# Design review: a nanobody against a Xanthomonadales zinc-ribbon protein

The target was a zinc-ribbon domain containing protein from a Xanthomonadales bacterium. Its site consisted mainly of loops and short helical segments in the first third of the chain, engaged by a 118-residue nanobody. All structures and binding effects described here were computed, not measured.

Target sequence: MATRPHGSAVCNPAALAPSNSYSVPAFVTRGWYEDLPFCCKDCGAEEIWRATQQKWWYEVAKGDVATTAVRCRLCRRRERDRQRRERERSLAGQWAKAQRQGQA

Starting nanobody: EVQLQASGGGLVQPGGSLRLSCAASGITSSILVTSWYRQAPGKQREVVATINSEGLTAYQDSVEGRFTISRDMAKNTVYLQMNSLKPEDTAVYFCNALVREGQFVNYWGQGTQVTVSS

The two are predicted to dock like this:
Amino acid sequence: MATRPHGSAVCNPAALAPSNSYSVPAFVTRGWYEDLPFCCKDCGAEEIWRATQQKWWYEVAKGDVATTAVRCRLCRRRERDRQRRERERSLAGQWAKAQRQGQA
Amino acid sequence: EVQLQASGGGLVQPGGSLRLSCAASGITSSILVTSWYRQAPGKQREVVATINSEGLTAYQDSVEGRFTISRDMAKNTVYLQMNSLKPEDTAVYFCNALVREGQFVNYWGQGTQVTVSS
Repeated sequence: MATRPHGSAVCNPAALAPSNSYSVPAFVTRGWYEDLPFCCKDCGAEEIWRATQQKWWYEVAKGDVATTAVRCRLCRRRERDRQRRERERSLAGQWAKAQRQGQA
Repeated sequence: EVQLQASGGGLVQPGGSLRLSCAASGITSSILVTSWYRQAPGKQREVVATINSEGLTAYQDSVEGRFTISRDMAKNTVYLQMNSLKPEDTAVYFCNALVREGQFVNYWGQGTQVTVSS
């Protein structure tokens, strides 16, 4: 007989961010999140986006319901670190430019 | 504009049963999901059970096996059958409809009090 998915997490529809997507993701209509396998776009690692991580992403972080996991945890951290370093270099360049202009 | 009317709350002893009703009117767009929520004093409102337009249901772990959400399409009414009630089920129960009106919009009914006291 039909079995209920173990490890699923109940979806709280009232906590979802507004969405103007024409398609409605399956987790909204079925009422729960299930573990979702994916391949990391950066390193190719096979990963599982756990149902509880999805619940946090959509309901707490207010991630758009049309988005999905595309990077593993390590590549996501690496990408955030790369972006932070780039912002720091950009700010340093802006400071150097501002100081040259202030010397006038 | 969707309007929801919740009813059926009351006072019951532990182990008892109640059936809540949520009647919907003013439906101009498809309702994606109808849900029952509850809020105990001093706690956040939490989803208890959901039913979608195809009849697929989902339950919070603490009520699964005891509560049953169902729908009467002809009456535009969703029910919550609550069996084996426990004192921790005491809360104000609200029904909610998630509708797509360009974006997701939530409509709420008024609360109905359920009290389970020993």

Numbering is sequential along each chain rather than by an antibody scheme, and residues belong to the binder unless marked as the target's.

In the starting model, CDR1 lay against target Val24 and Val28, and CDR2 covered target Thr29 to Trp32. CDR3 reached target Pro13, Ala14, Val65 and the loop from Ser19 to Val24. Framework residues Tyr37, Val47 and Trp108 gathered around target Asn12 and Ala14.

## 1. Ser35→Ala/Leu98→Thr

The first mutant carried Ser35→Ala/Leu98→Thr, and the predicted verdict was an impaired binder. Leu98 in CDR3 had rested against target Pro13, which Ser35 in CDR1 only grazed. The mutant could not be placed reliably on the target. Smaller, more polar threonine may have covered the proline ring poorly, though the two swaps were not separated.

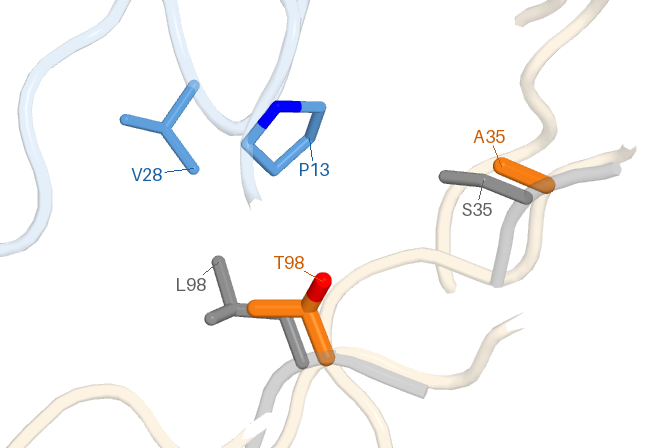
Ser35→Ala/Leu98→Thr beside target Pro13 and Val28, with old side chains in gray, new ones in orange and target residues in blue. Throughout, dashed lines are the polar contacts of just the one model drawn; a bond that most other predictions lack is treated as absent in the text.

## 2. Val33→Asp/Arg100→Asn

Binding-wise, Val33→Asp/Arg100→Asn was predicted to be impaired. Val33 in CDR1 had contacted target Val28, while Arg100 in CDR3 lay on target Tyr22 and hydrogen-bonded to the target backbone at Ser21 and Tyr22. No dependable complex emerged. Either a charge beside nonpolar valine or the loss of arginine's reach could have been responsible.

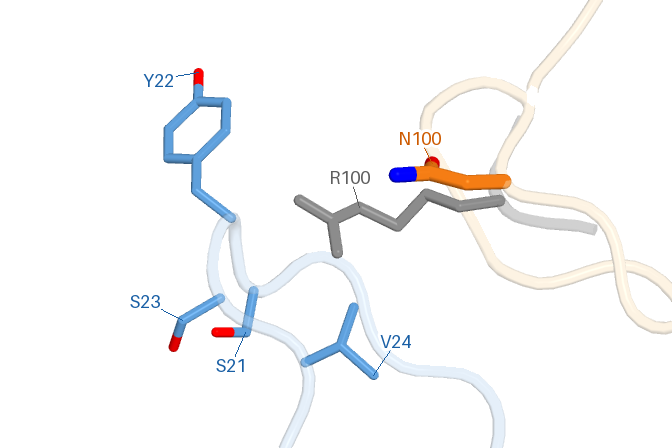
Arg100→Asn, laid onto the earlier design's pose, with target Ser21 to Val24.

## 3. Leu32→Val

The binder carrying Leu32→Val roughly matched the best design so far in predicted binding. Both side chains at this CDR1 position sat against target Val24, suggesting that a smaller hydrophobic group sufficed. The swap was not kept.

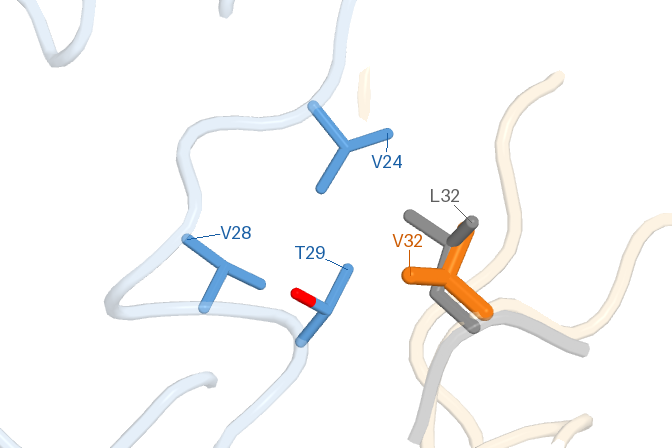
Leu32→Val with target Val24, Val28 and Thr29.

## 4. Thr57→His/Leu98→Val

Under Thr57→His/Leu98→Val, interaction with the target was predicted to be strongly disfavored. Thr57 in CDR2 had only brushed target Arg30 and Trp32, and the new contacts could not be established. Valine may have fallen short of target Pro13, which would fit the earlier threonine mutant at 98, but the bulkier histidine could also have interfered.

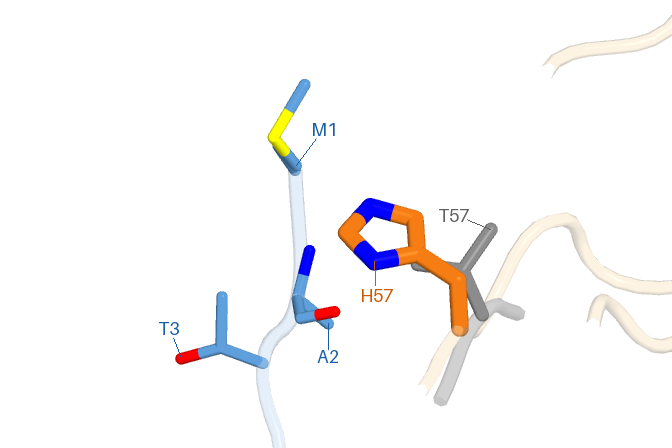
Thr57→His with target Met1, Ala2 and Thr3.

## 5. Leu32→Arg

In terms of predicted binding, Leu32→Arg made the binder far inferior to the best design so far. No reliable arrangement replaced the contact with target Val24. Since valine was tolerated here, the likely problem was a long, charged side chain on a nonpolar patch.

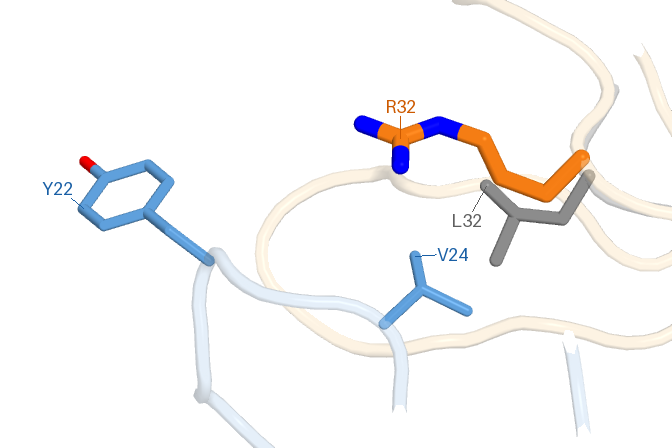
Leu32→Arg with target Tyr22 and Val24.

## 6. Phe104→Ile

For Phe104→Ile, the computed verdict was a severely impaired binder. Phe104 in CDR3 had nestled against target Ser19, Val24 and Val65, also forming a backbone-to-backbone hydrogen bond with that serine. The mutant's placement was uncertain. Isoleucine is hydrophobic too, so the ring's size and flat shape probably mattered.

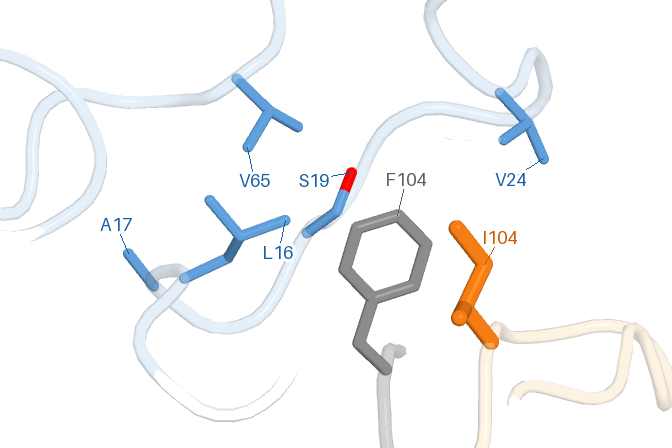
Phe104→Ile with target Leu16, Ala17, Ser19, Val24 and Val65.

## 7. Gly102→Asp

Predicted binding was weaker with Gly102→Asp. Gly102 in CDR3 had scarcely met target Ser19 and Asn20, and the mutant gave no trustworthy complex, so contacts did not explain the result. Glycine may have allowed a loop turn that aspartate made less comfortably.

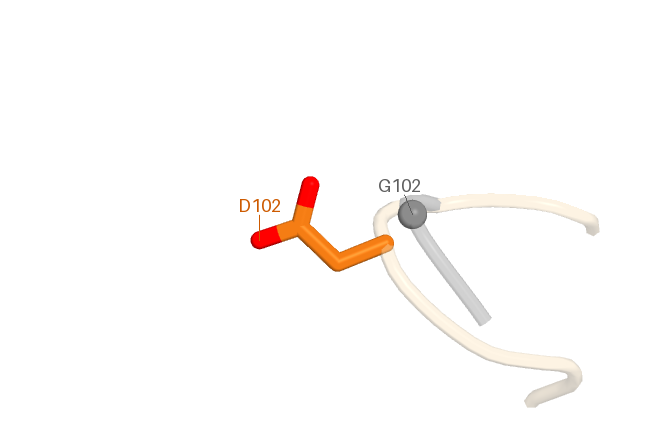
Gly102→Asp, with no target residue close enough to be drawn.

## 8. Ala58→Met/Phe104→Tyr

Carrying Ala58→Met/Phe104→Tyr, the binder greatly underperformed the best design so far in modelled binding. Ala58 in CDR2 had fitted against target Gly31 and Trp32, and Phe104 against a largely nonpolar patch. Both swaps added bulk and either might have crowded the interface, but no credible structure was available to tell.

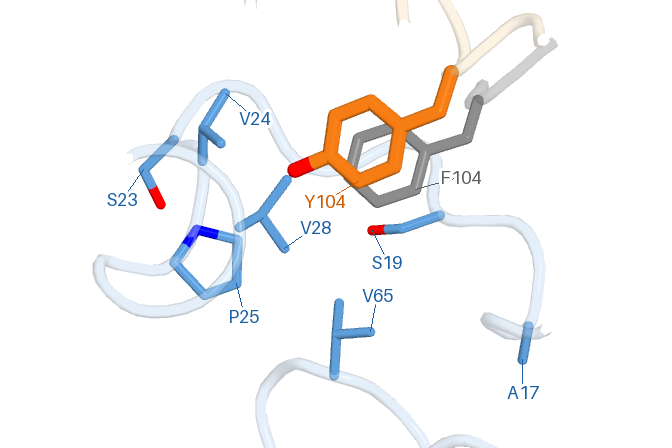
Phe104→Tyr among target residues including Ser19, Val24, Val28 and Val65.

## 9. Asn96→Trp/Arg100→Phe

With Asn96→Trp/Arg100→Phe, the computed interaction was heavily disfavored. Asn96 in CDR3 had made only glancing contact with target Ala14, and the mutant's binding mode was unresolved. Tryptophan may have been too large, while phenylalanine could not reproduce arginine's side-chain hydrogen bonds. Neither effect was isolated, and the start remained the best design so far.

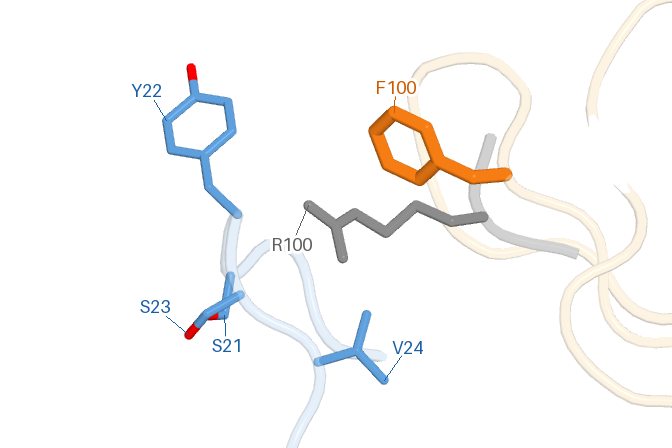
Arg100→Phe, superimposed on the earlier design's pose, with target Ser21 to Val24.

## 10. Leu56→Met/Arg100→Asn

For binding the target, Leu56→Met/Arg100→Asn was predicted to be superior to the best design so far. Met56 in CDR2 kept leucine's contacts with target Arg30 and Trp32 and also reached target Ala2. Asn100 gave up arginine's hydrogen bonds and its contact with target Tyr22, merely skimming target Ser21 and Val24. Phe104 gained contact with target Leu16 but lost its backbone bond to target Ser19.

Methionine's flexible reach, a resettling of CDR3, or both may have helped. Because Asn100 was acceptable here, Val33→Asp became the likelier cause of the second mutant's decline. Met56 and Asn100 were carried forward.

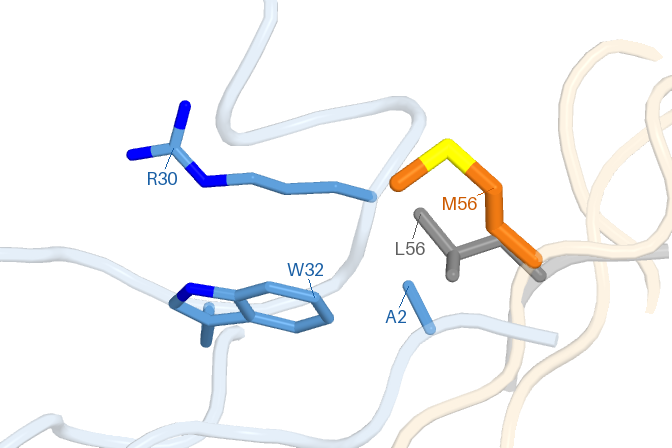
Leu56→Met with target Ala2, Arg30 and Trp32.

## 11. Asn100→Arg/Phe104→Pro

The next mutant, Asn100→Arg/Phe104→Pro, was predicted to be a greatly impaired binder. Phe104 had by now been surrounded by target Leu16, Ser19, Val24, Val28 and Val65. Proline removed the aromatic ring and constrained the backbone, and even with arginine restored at 100, no convincing complex formed in the model.

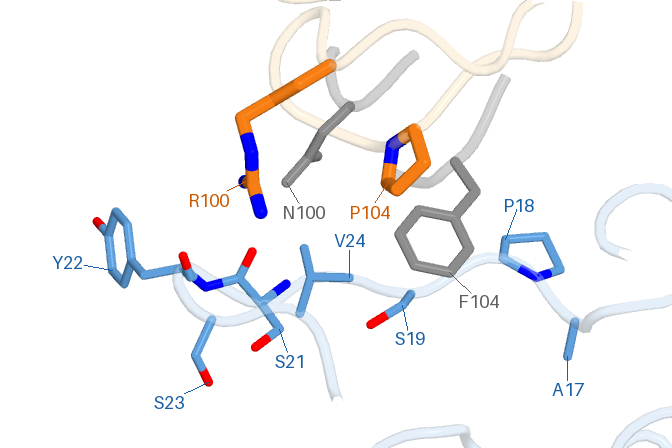
Asn100→Arg/Phe104→Pro, laid onto the earlier design's pose, with target residues including Ser19, Ser21, Tyr22 and Val24.

## 12. Phe104→Tyr

Binding-wise, Phe104→Tyr alone was computed to be far worse. The mutant could not be positioned with confidence, perhaps because the added hydroxyl lacked room or a polar partner among the target's valines. This swap could thus have accounted for the eighth mutant's result, leaving the effect of Ala58→Met unknown.

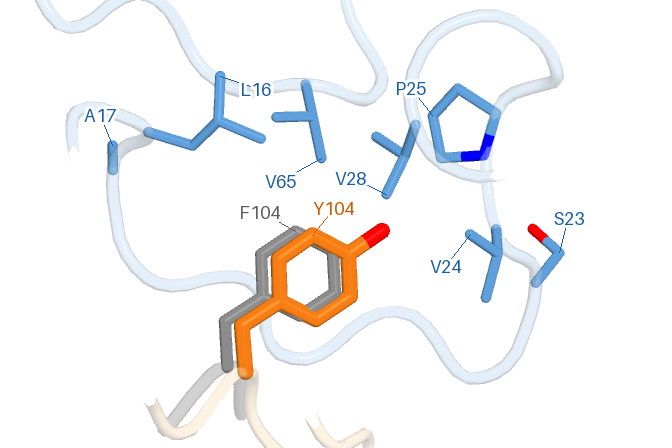
Phe104→Tyr among target residues including Leu16, Val24, Pro25, Val28 and Val65.

## 13. Tyr59→Asn/Asn106→Pro

The binder with Tyr59→Asn/Asn106→Pro fell far behind the best design so far in predicted binding. The backbone of Tyr59 in CDR2 had hydrogen-bonded to target Arg4, and Asn106 in CDR3 had leaned on target Ala14. The new geometry was uncertain. Proline may have distorted the base of CDR3, or losing tyrosine may have unsettled CDR2.

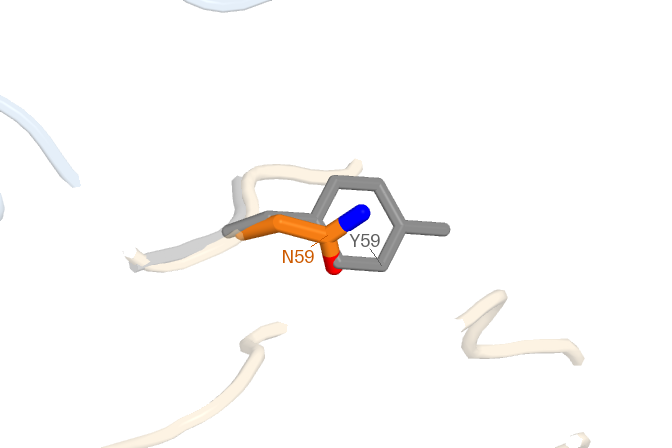
Tyr59→Asn, laid onto the earlier design's pose, with no target residue near enough to be drawn.

## 14. Phe104→Pro

Under Phe104→Pro alone, the interaction was expected to be strongly disfavored. Again no reliable complex resulted, probably because proline could not fill the space between target Leu16 and the nearby valines. This swap was enough to explain the eleventh mutant without blaming Arg100.

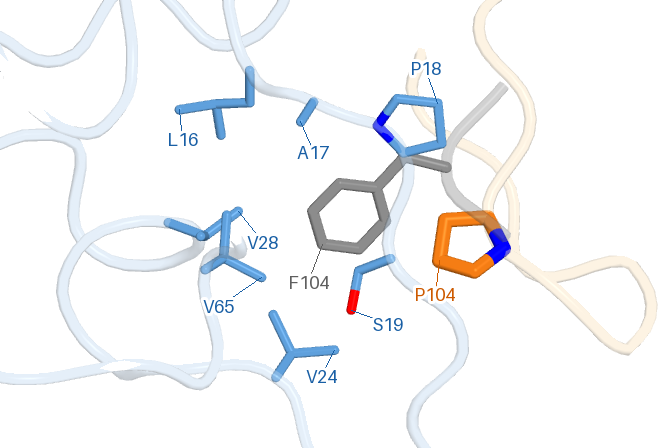
Phe104→Pro, superimposed on the earlier design's pose, with target Leu16 to Ser19, Val24, Val28 and Val65.

## 15. Phe104→Gln

In terms of computed binding, Phe104→Gln left the binder far inferior to the best design so far. Its contacts could not be assigned. Glutamine offered length, but its flexible chain and polar amide were presumably poor substitutes for a broad nonpolar ring.

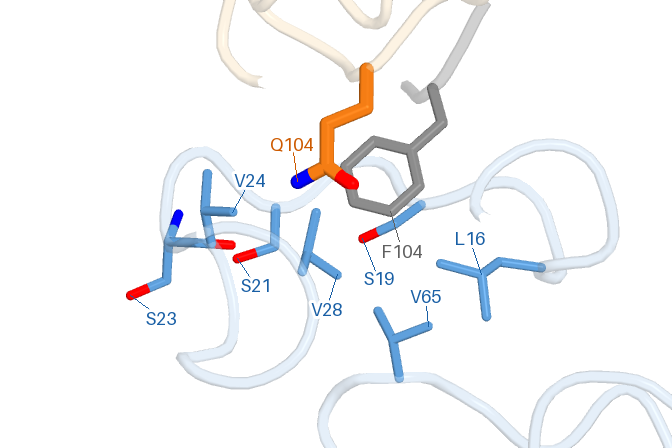
Phe104→Gln among target residues including Leu16, Ser19, Val24, Val28 and Val65.

## 16. Thr57→Ile

For Thr57→Ile, the predicted verdict was an improved binder. Thr57 had rested on target Met1, whereas Ile57 formed backbone-to-backbone hydrogen bonds with target Ala2 and Arg4. Elsewhere, Leu32 gained contact with target Thr29, Val33 with target Pro13, and Tyr59 with target Thr3, while Ala58 lost target Trp32.

Since the new bonds came from the main chain, the side chain probably acted indirectly. Isoleucine keeps threonine's beta branch, which the histidine tried earlier lacks, and is more hydrophobic. It may have steadied an extended strand for pairing with the target's N-terminus. The swap was kept.

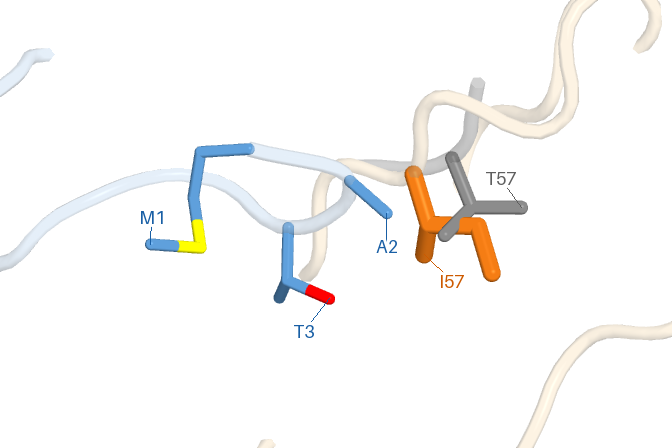
Thr57→Ile with target Met1, Ala2 and Thr3.

## 17. Gly102→Gln/Asn106→Phe

Predicted binding was greatly impaired with Gly102→Gln/Asn106→Phe. Gly102 had lightly touched target Ser19 to Ser21, and Asn106 had sat on target Ala14. The mutant had no dependable placement. A strained turn would fit both replacements of Gly102, but phenylalanine could also have crowded an area shared with Tyr37 and Trp108.

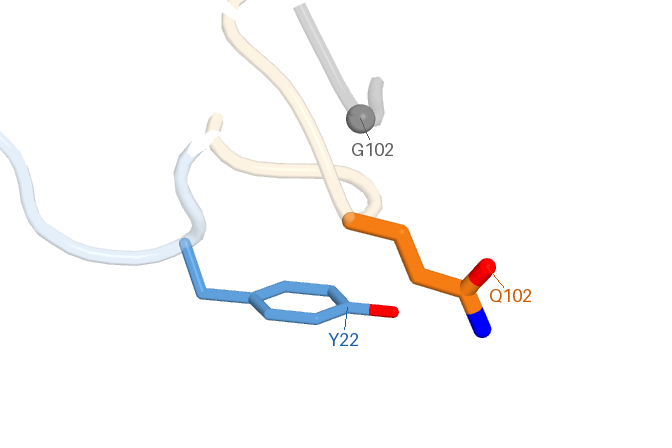
Gly102→Gln with target Tyr22.

## 18. Met56→Asp/Asn100→Ser

Carrying Met56→Asp/Asn100→Ser, the binder outperformed the best design so far in predicted binding. Asp56 gave up target Trp32, stayed against target Arg30 and hydrogen-bonded to the backbone of target Ala2. Ser100 made no persistent target contact, where asparagine's had been marginal.

Aspartate may have secured the target's N-terminus, and its charge may have suited the nearby arginine, although no salt bridge between them was modelled. Neither swap was tested alone, and both were kept.

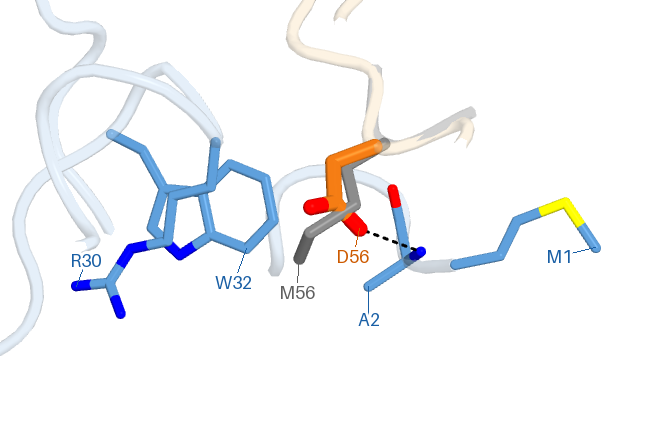
Met56→Asp with target Met1, Ala2, Arg30 and Trp32.

## The final design and what the target wants

The best design overall carried Leu56→Asp/Thr57→Ile/Arg100→Ser relative to the start. It was predicted to bind far better, with moderate confidence in the modelled interface.

Final nanobody: EVQLQASGGGLVQPGGSLRLSCAASGITSSILVTSWYRQAPGKQREVVATINSEGDIAYQDSVEGRFTISRDMAKNTVYLQMNSLKPEDTAVYFCNALVSEGQFVNYWGQGTQVTVSS

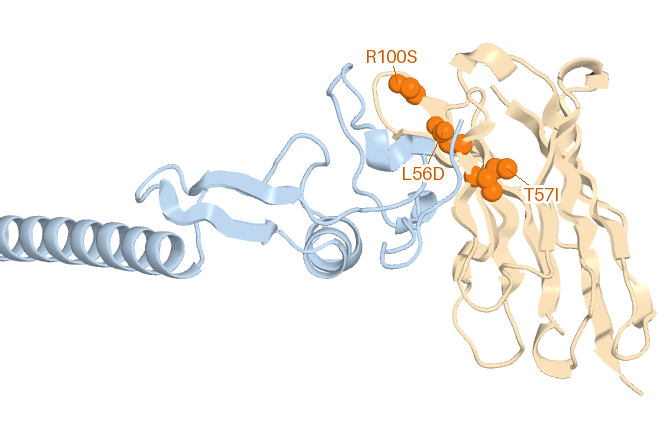
The whole final complex, with the target in pale blue, the binder in pale orange and side chains that differ from the start as orange spheres.

The predictions favored phenylalanine at 104, set against target Leu16, Ser19, Val24, Val28 and Val65. They also favored nonpolar side chains nearby: leucine or valine at 32 for target Val24 and, on weaker evidence from paired swaps, Val33 and Leu98 for target Pro13. Tyr37, Val47, Asn106 and Trp108 covered target Asn12 and Ala14, and Asn52 bonded to the backbone of target Thr29, though none of these was varied alone.

In CDR2, the models favored engaging the target's N-terminus through Ile57 backbone pairing and a hydrogen-bond acceptor at 56, accompanied by a salt bridge from framework Asp61 to target Arg4. Position 100 accepted a small polar residue despite the hydrogen bonds given up.

The predictions argued most clearly against arginine at 32 and every tested replacement of Phe104, even tyrosine, followed by replacing Gly102. Paired swaps also counselled against charge at 33, shorter side chains at 98, large aromatics at 96, 100 or 106, and proline at 106.